# A nanobody on the helical surface of ferredoxin

The binder covers a patch of helices and loops on a bacterial ferredoxin, a surface where acidic side chains lie among leucines, alanines and prolines. Every structure and every gain or loss in binding described here comes from computation, and none has been checked by experiment.

Target sequence: MTYVIGSECVDVMDKSCVQECPVDCIYEGARMLYINPDECVDCGACKPACRVEAIYWEGDLPDDQHQHLGDNAAFFHQVLPGRVAPLGSPGGAAAVGPIGVDTPLVAAIPVECP

Starting nanobody: QVQLQESGGGLVQAGGSLRLSCTTSGFTSKNIVLSWFRQAPGEEREFVGAIFYDNPGTYYADSVKGRFTISRDNAKNTFYLQMNSLKTEDTAVYYCAATEYLIYSRYPETYWGQGTQVTVSS

Residues are numbered sequentially along each chain, with no antibody numbering scheme, and CDR1, CDR2 and CDR3 are the nanobody's binding loops. Each round edits the current lead, the best nanobody so far, which changes only when a variant outranks it.

## CDR3 and the edge of CDR2

Round 1 changes tyrosine 101 to isoleucine in CDR3. The tyrosine lies against target Gln67, Gly70, Asp71 and Leu105, and hydrogen-bonds to Asp71. True or false: would this variant outperform the current lead?

Prediction: False, it would underperform. Its placement on the target is uncertain, but isoleucine has neither the broad ring nor the hydroxyl, which probably explains the loss.

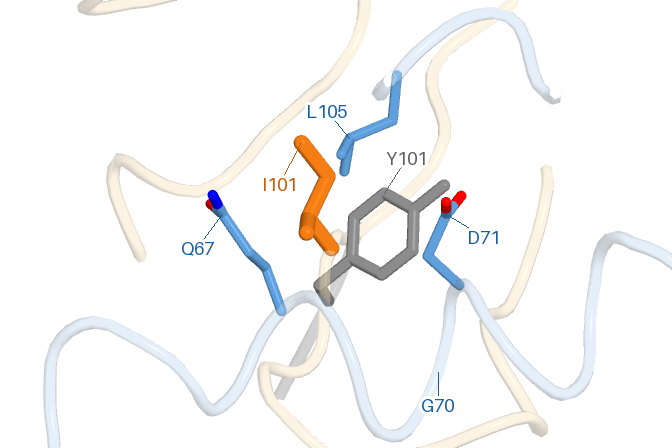
Tyrosine 101 to isoleucine, overlaid on the earlier pose, with the old side chain gray, the new one orange, and target Gln67, Gly70, Asp71 and Leu105 blue. Dashes in these pictures mark polar contacts in a single prediction; the text follows the consensus of the predictions, so the two can differ.

Round 2 changes arginine 106 to histidine. This CDR3 arginine forms a salt bridge with target Glu58 and rests on Pro37 and Leu69. Does binding survive intact?

Prediction: No, it weakens sharply, and no reliable complex emerges. Histidine is shorter and mostly uncharged, so it probably cannot keep the salt bridge.

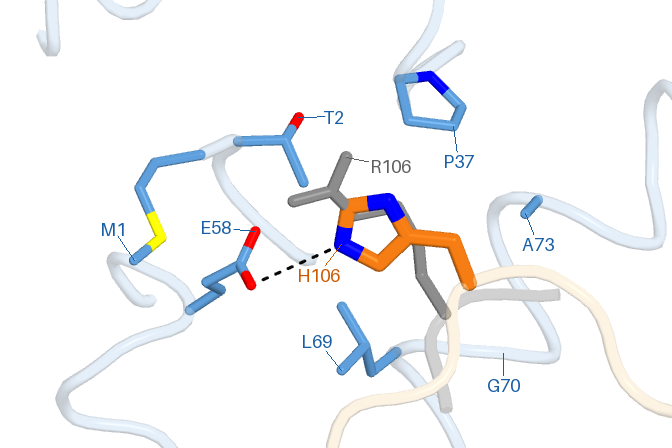
Arginine 106 to histidine, near target Pro37, Glu58 and Leu69.

Round 3 changes glycine 57 to histidine in CDR2, where the glycine grazes target Ala108 and Pro110. Would this hurt how the binder sticks?

Prediction: Yes, it should hurt badly. The new contacts are unresolved, but a side chain here may disturb neighbouring binder Thr58, whose backbone hydrogen-bonds to that of target Ala108.

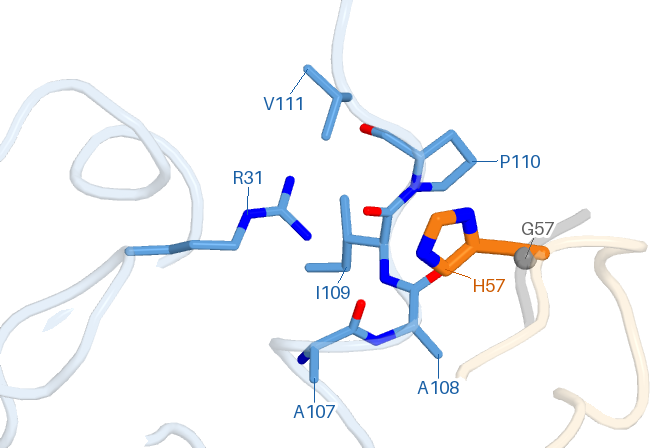
Glycine 57 to histidine, overlaid on the earlier pose near target Ala108, Ile109 and Pro110.

Round 4 changes arginine 106 to glutamine, replacing the partner of target Glu58. True or false: would the variant bind better than the current lead?

Prediction: False, it would fall far behind, with no dependable fit. Glutamine can form hydrogen bonds but carries no charge, suggesting that polarity alone is insufficient.

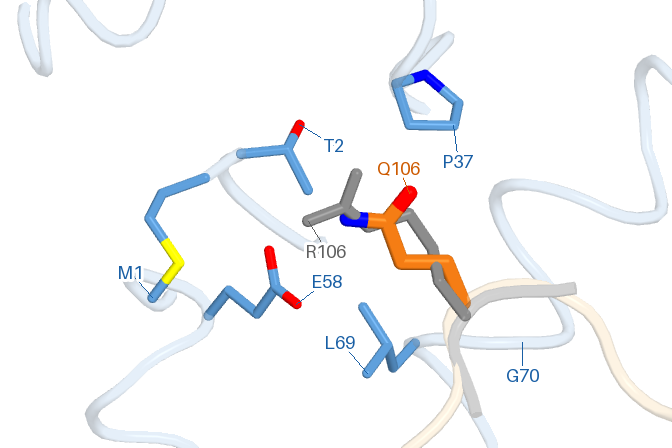
Arginine 106 to glutamine, overlaid on the earlier pose near target Pro37, Glu58 and Leu69.

Round 5 changes tyrosine 107 to methionine. This CDR3 tyrosine hydrogen-bonds to target Asp38 and leans on Ala73 and His77. Does binding come through unharmed?

Prediction: No, it weakens greatly. The modelled arrangement is doubtful, but a flexible, nonpolar methionine seems a poor substitute for a flat ring tipped with a hydrogen-bond donor.

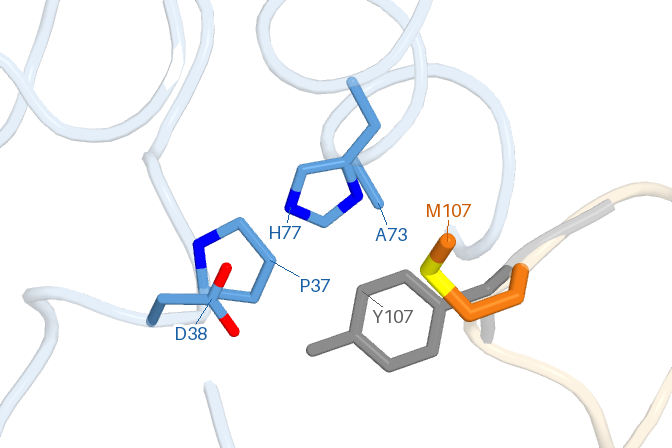
Tyrosine 107 to methionine, beside target Pro37, Asp38, Ala73 and His77.

## The CDR1 side

Round 6 changes asparagine 31 to leucine in CDR1, where the asparagine only brushes target Gln67. Would the edit hurt binding?

Prediction: Yes, it is expected to hurt. The leucine cannot be placed with confidence, though a greasy side chain may be ill suited to this polar rim.

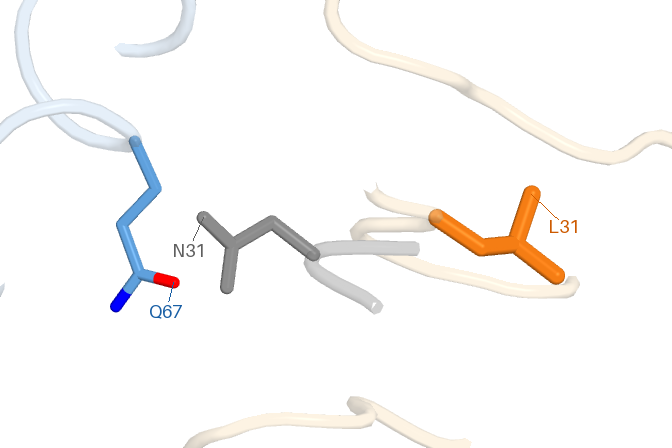
Asparagine 31 to leucine, overlaid on the earlier pose near target Gln67.

Round 7 changes valine 33 to leucine, also in CDR1. The valine sits against target Leu105. True or false: would this variant beat the current lead?

Prediction: False, it would do far worse, and its position on the target is unsettled. Both residues are hydrophobic, so the likely problem is size or shape.

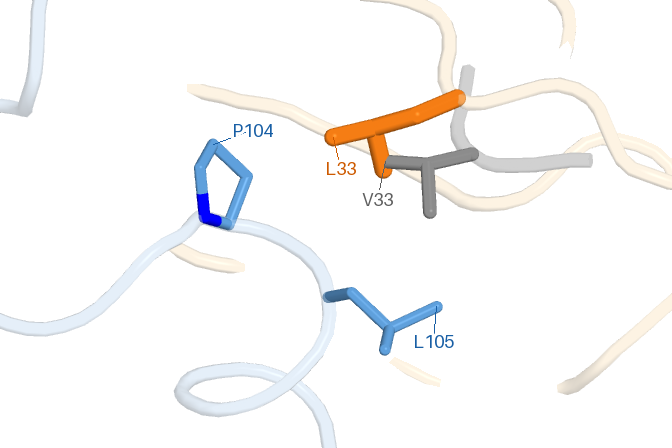
Valine 33 to leucine, beside target Pro104 and Leu105.

## Across the three binding loops

Round 8 changes isoleucine 103 to serine and arginine 106 to asparagine, both in CDR3. The isoleucine contacts target His66, while the arginine meets Pro37, Leu69 and Glu58. Does binding survive the pair intact?

Prediction: No, it drops steeply, leaving no trustworthy structure. Hydrophobic contact and a salt bridge are probably both lost, but their shares of the damage cannot be separated.

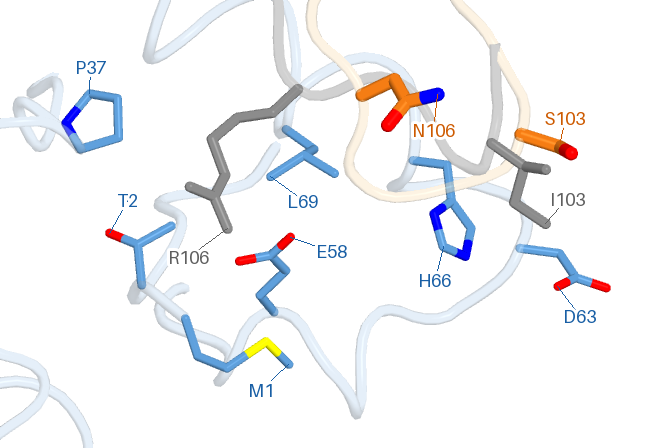
Isoleucine 103 to serine and arginine 106 to asparagine, overlaid on the earlier pose near target Pro37, Glu58, His66 and Leu69.

Round 9 changes tyrosine 107 to arginine, where the tyrosine meets target Asp38, Ala73 and His77. Would this loosen the binder's hold?

Prediction: Yes, it should loosen it greatly, and the geometry becomes unclear. Arginine could in principle pair with the aspartate, so the result suggests that the ring's fit matters too.

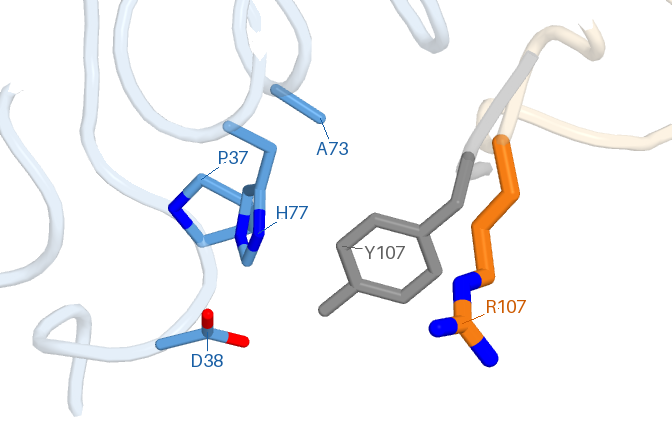
Tyrosine 107 to arginine, overlaid on the earlier pose near target Asp38, Ala73 and His77.

Round 10 changes glycine 57 to glutamate, at the light CDR2 contact with target Ala108 and Pro110. True or false: would the variant outperform the current lead?

Prediction: False, it would trail by a wide margin, with no convincing placement. The loop may need glycine's small size or backbone freedom, and these nonpolar neighbours offer a charge little in return.

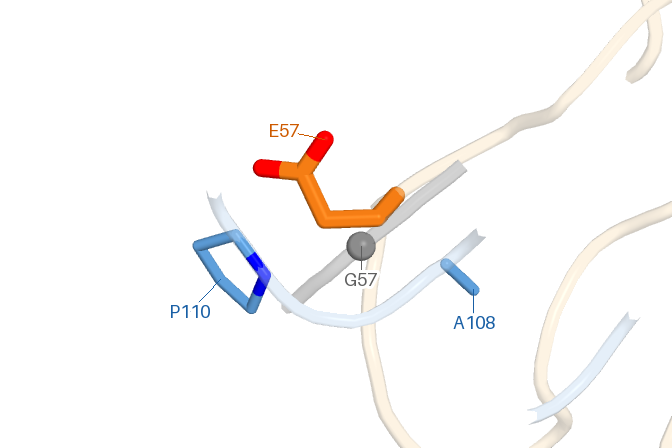
Glycine 57 to glutamate, beside target Ala108 and Pro110.

Round 11 changes valine 33 to threonine, at the CDR1 contact with target Leu105. Does binding stay intact?

Prediction: No, it weakens severely, and the contacts cannot be read reliably. Threonine has nearly valine's shape but trades a methyl for a hydroxyl. Together with round 7, this suggests that the position needs both compactness and hydrophobicity.

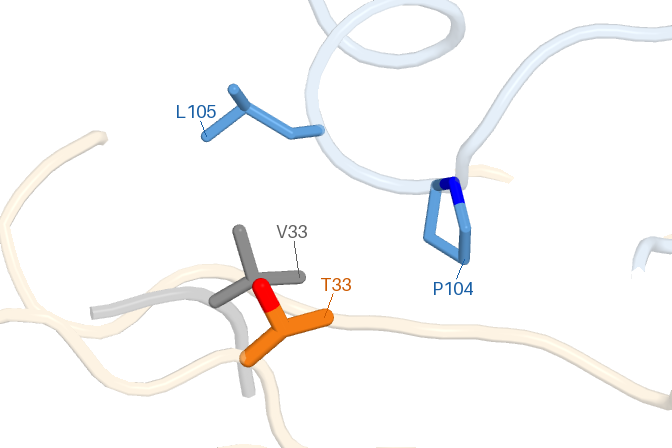
Valine 33 to threonine, beside target Pro104 and Leu105.

Round 12 changes proline 56 to valine in CDR2 and tyrosine 107 to histidine in CDR3. The proline skims target Pro110, and the tyrosine engages Asp38, Ala73 and His77. Would these edits hurt binding?

Prediction: Yes, they should hurt a great deal, and no clear binding mode emerges. Histidine may be too short to stand in for tyrosine, but losing the rigid proline could also contribute.

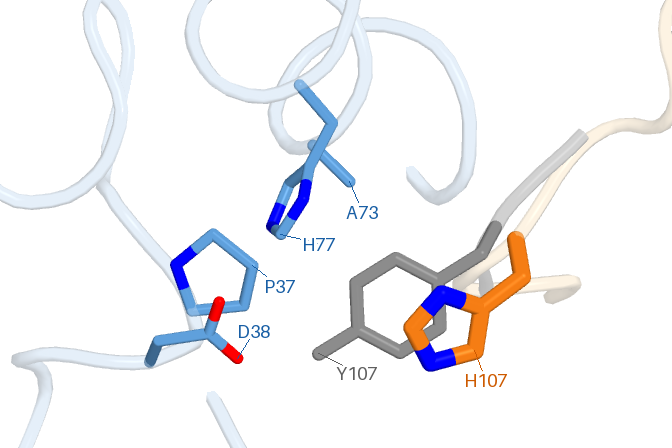
Tyrosine 107 to histidine, overlaid on the earlier pose near target Asp38, Ala73 and His77.

Round 13 changes tyrosine 101 to lysine and proline 108 to leucine in CDR3. Both old residues touch target Gly70, and the tyrosine also meets Gln67, Asp71 and Leu105. True or false: would this variant bind better?

Prediction: False, it would bind far worse, in an uncertain orientation. The missing ring, a reshaped loop or both could be responsible.

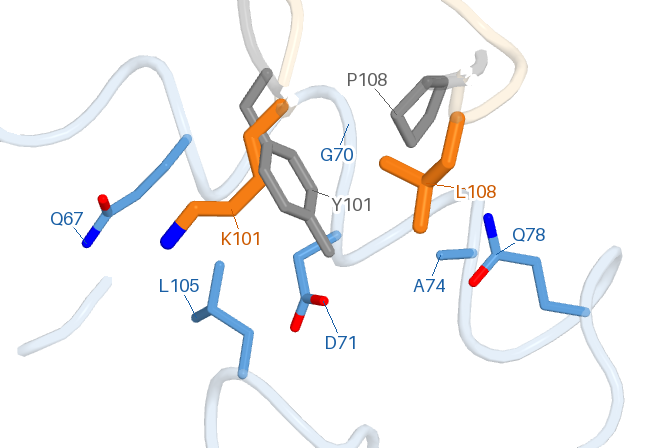
Tyrosine 101 to lysine and proline 108 to leucine, overlaid on the earlier pose near target Gln67, Gly70, Asp71 and Ala74.

## The rim along target His66 to Gly70

Round 14 changes asparagine 31 to serine in CDR1 and serine 105 to leucine in CDR3. The asparagine lightly touches target Gln67, and the old serine grazes Leu69 and Gly70. Does binding survive intact?

Prediction: Yes, and it improves, so both edits enter the current lead. Binder Ser31 brushes target His66 and Gln67, while binder Leu105 keeps the same faint contacts as its predecessor. These small differences do not explain the gain, and neither edit can be credited alone.

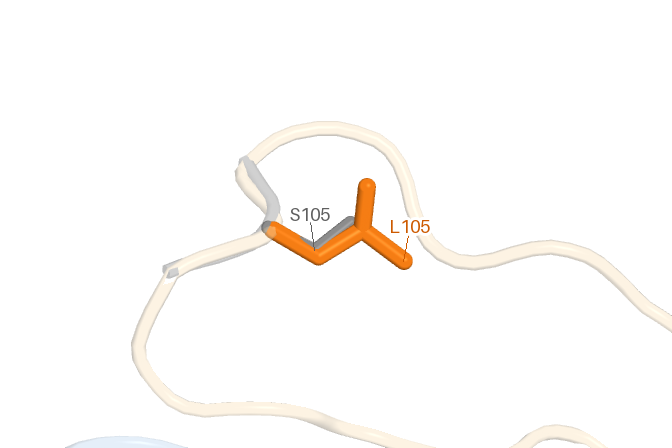
Serine 105 to leucine, with no target residue close enough to be drawn.

Round 15 changes serine 31 to aspartate. The serine makes only glancing contact with target His66 and Gln67. Would this hurt how the binder sticks?

Prediction: No, it should actually help, and the edit is carried forward. Binder Asp31 rests against target His66 and hydrogen-bonds to it. The carboxylate probably turns a loose polar contact into a specific one, which the leucine of round 6 could not do.

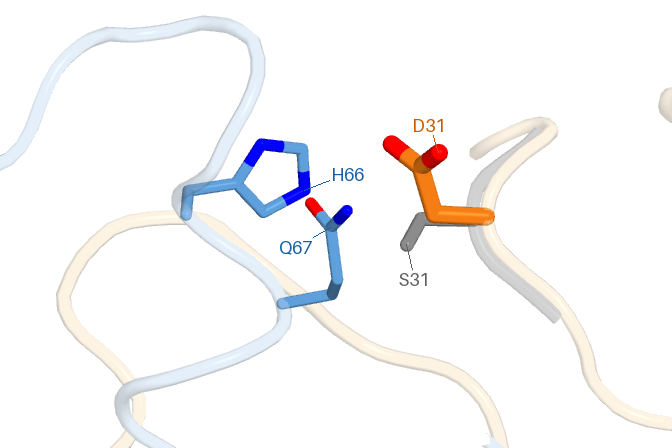
Serine 31 to aspartate, beside target His66 and Gln67.

## The CDR2 and CDR3 contact patches

Round 16 changes phenylalanine 52 to leucine in CDR2. The ring lies on target Leu105, Ala108 and Ile109. True or false: would this variant outperform the current lead?

Prediction: True, it would, and it becomes the current lead. Binder Leu52 stays against target Leu105 and Ala108 but gives up Ile109. The contacts alone do not explain the improvement, though a smaller hydrophobic residue may settle more comfortably here.

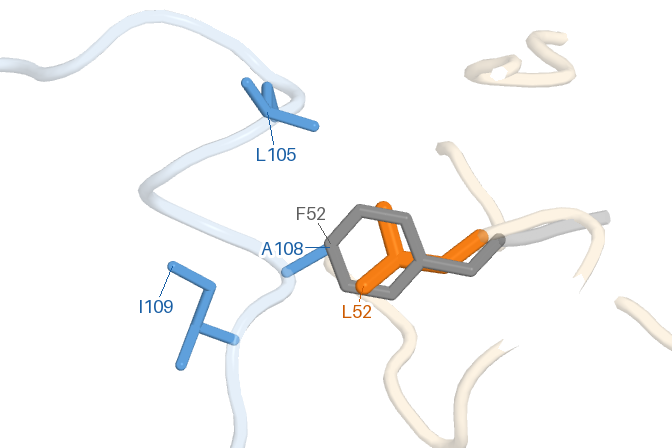
Phenylalanine 52 to leucine, beside target Leu105, Ala108 and Ile109.

Round 17 changes leucine 102 to glycine in CDR3, where the leucine just reaches target His66. Does binding survive intact?

Prediction: Yes, it stays about the same, so the edit is not kept. The glycine remains in marginal contact with target His66, while binder Asp31 loses its close packing on that histidine. The leucine side chain apparently contributes little.

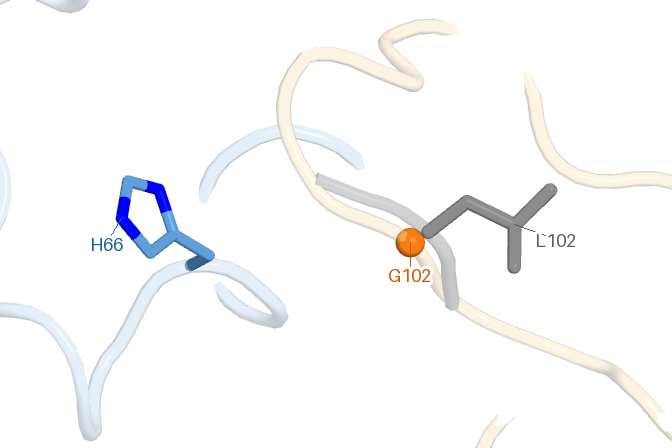
Leucine 102 to glycine, beside target His66.

Round 18 changes arginine 106 to aspartate. In the current lead, the arginine lies against target Thr2, Pro37 and Leu69 and pairs with Glu58. Would the edit hurt binding?

Prediction: Yes, it should hurt severely. Binder Asp106 puts a negative charge near target Glu58, probably replacing attraction with repulsion. Elsewhere, binder Pro108 gains contact with target Ala74, and binder Asp31 no longer presses on target His66.

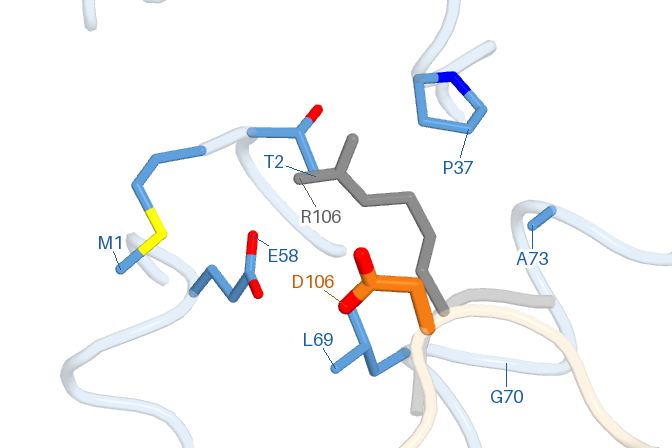
Arginine 106 to aspartate, near target Thr2, Pro37, Glu58 and Leu69.

Round 19 changes glycine 57 to phenylalanine, where the CDR2 glycine still grazes target Ala108 and Pro110. True or false: would this variant beat the current lead?

Prediction: False, it would underperform. The ring settles on both target residues, and binder Tyr107 gains packing against target Pro37 and Asp38. However, binder Thr58 loses its backbone hydrogen bond to target Ala108, and binder Asp31 loses its packing on target His66. Making room for a side chain seems to cost more than the added contact repays, which also fits the histidine and glutamate results.

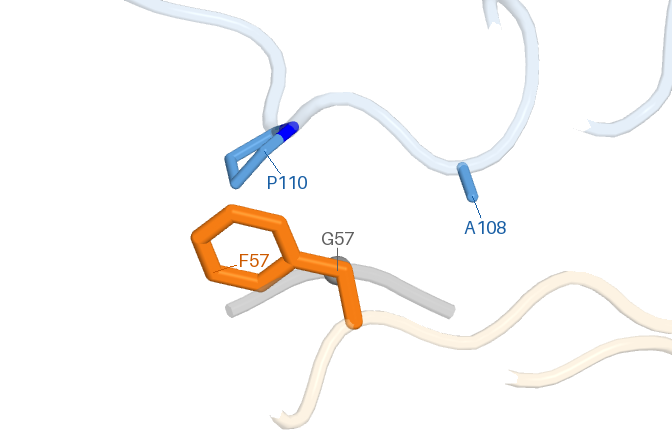
Glycine 57 to phenylalanine, beside target Ala108 and Pro110.

## The whole interface

The best design is the round 16 variant. Relative to the start, it changes asparagine 31 to aspartate, phenylalanine 52 to leucine and serine 105 to leucine. It is predicted to bind far better than the starting nanobody, and its interface is modelled with confidence.

Final sequence: QVQLQESGGGLVQAGGSLRLSCTTSGFTSKDIVLSWFRQAPGEEREFVGAILYDNPGTYYADSVKGRFTISRDNAKNTFYLQMNSLKTEDTAVYYCAATEYLIYLRYPETYWGQGTQVTVSS

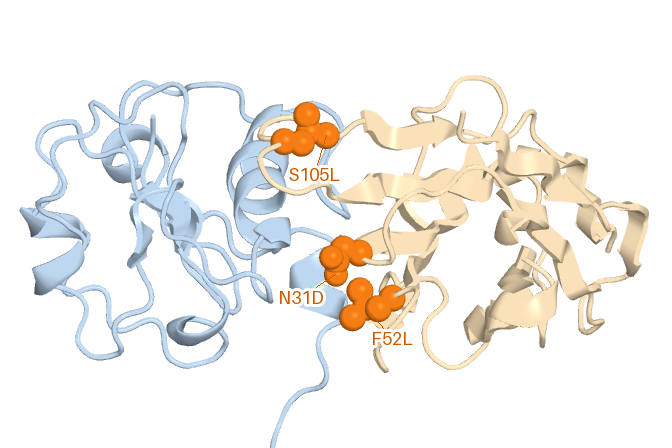
The final complex, with the target pale blue, the binder pale orange and the side chains that differ from the start shown as orange spheres.

The predictions favor a binder whose CDR3 meets the target's acidic side chains: a long, positive arginine at 106 for Glu58, and tyrosines at 101 and 107 that offer flat rings as well as hydrogen bonds to Asp71 and Asp38. At the rim, they favor an aspartate at binder position 31 to hydrogen-bond with target His66.

On the hydrophobic stretch around target Leu105 and Ala108, they favor modest nonpolar side chains, with valine at binder position 33 and leucine at 52. Glycine is preferred at 57, probably because it preserves the backbone hydrogen bond next door. Binder position 102 appears tolerant, and binder Leu105 is never tested alone. The framework contacts of binder Glu44 and Phe47 also go untested.

The changes to avoid, by these predictions, are removing or reversing the charge at binder position 106, replacing the tyrosine at 101 or 107, adding a bulky or charged side chain at 57, making 33 larger or more polar, and putting a greasy leucine at 31.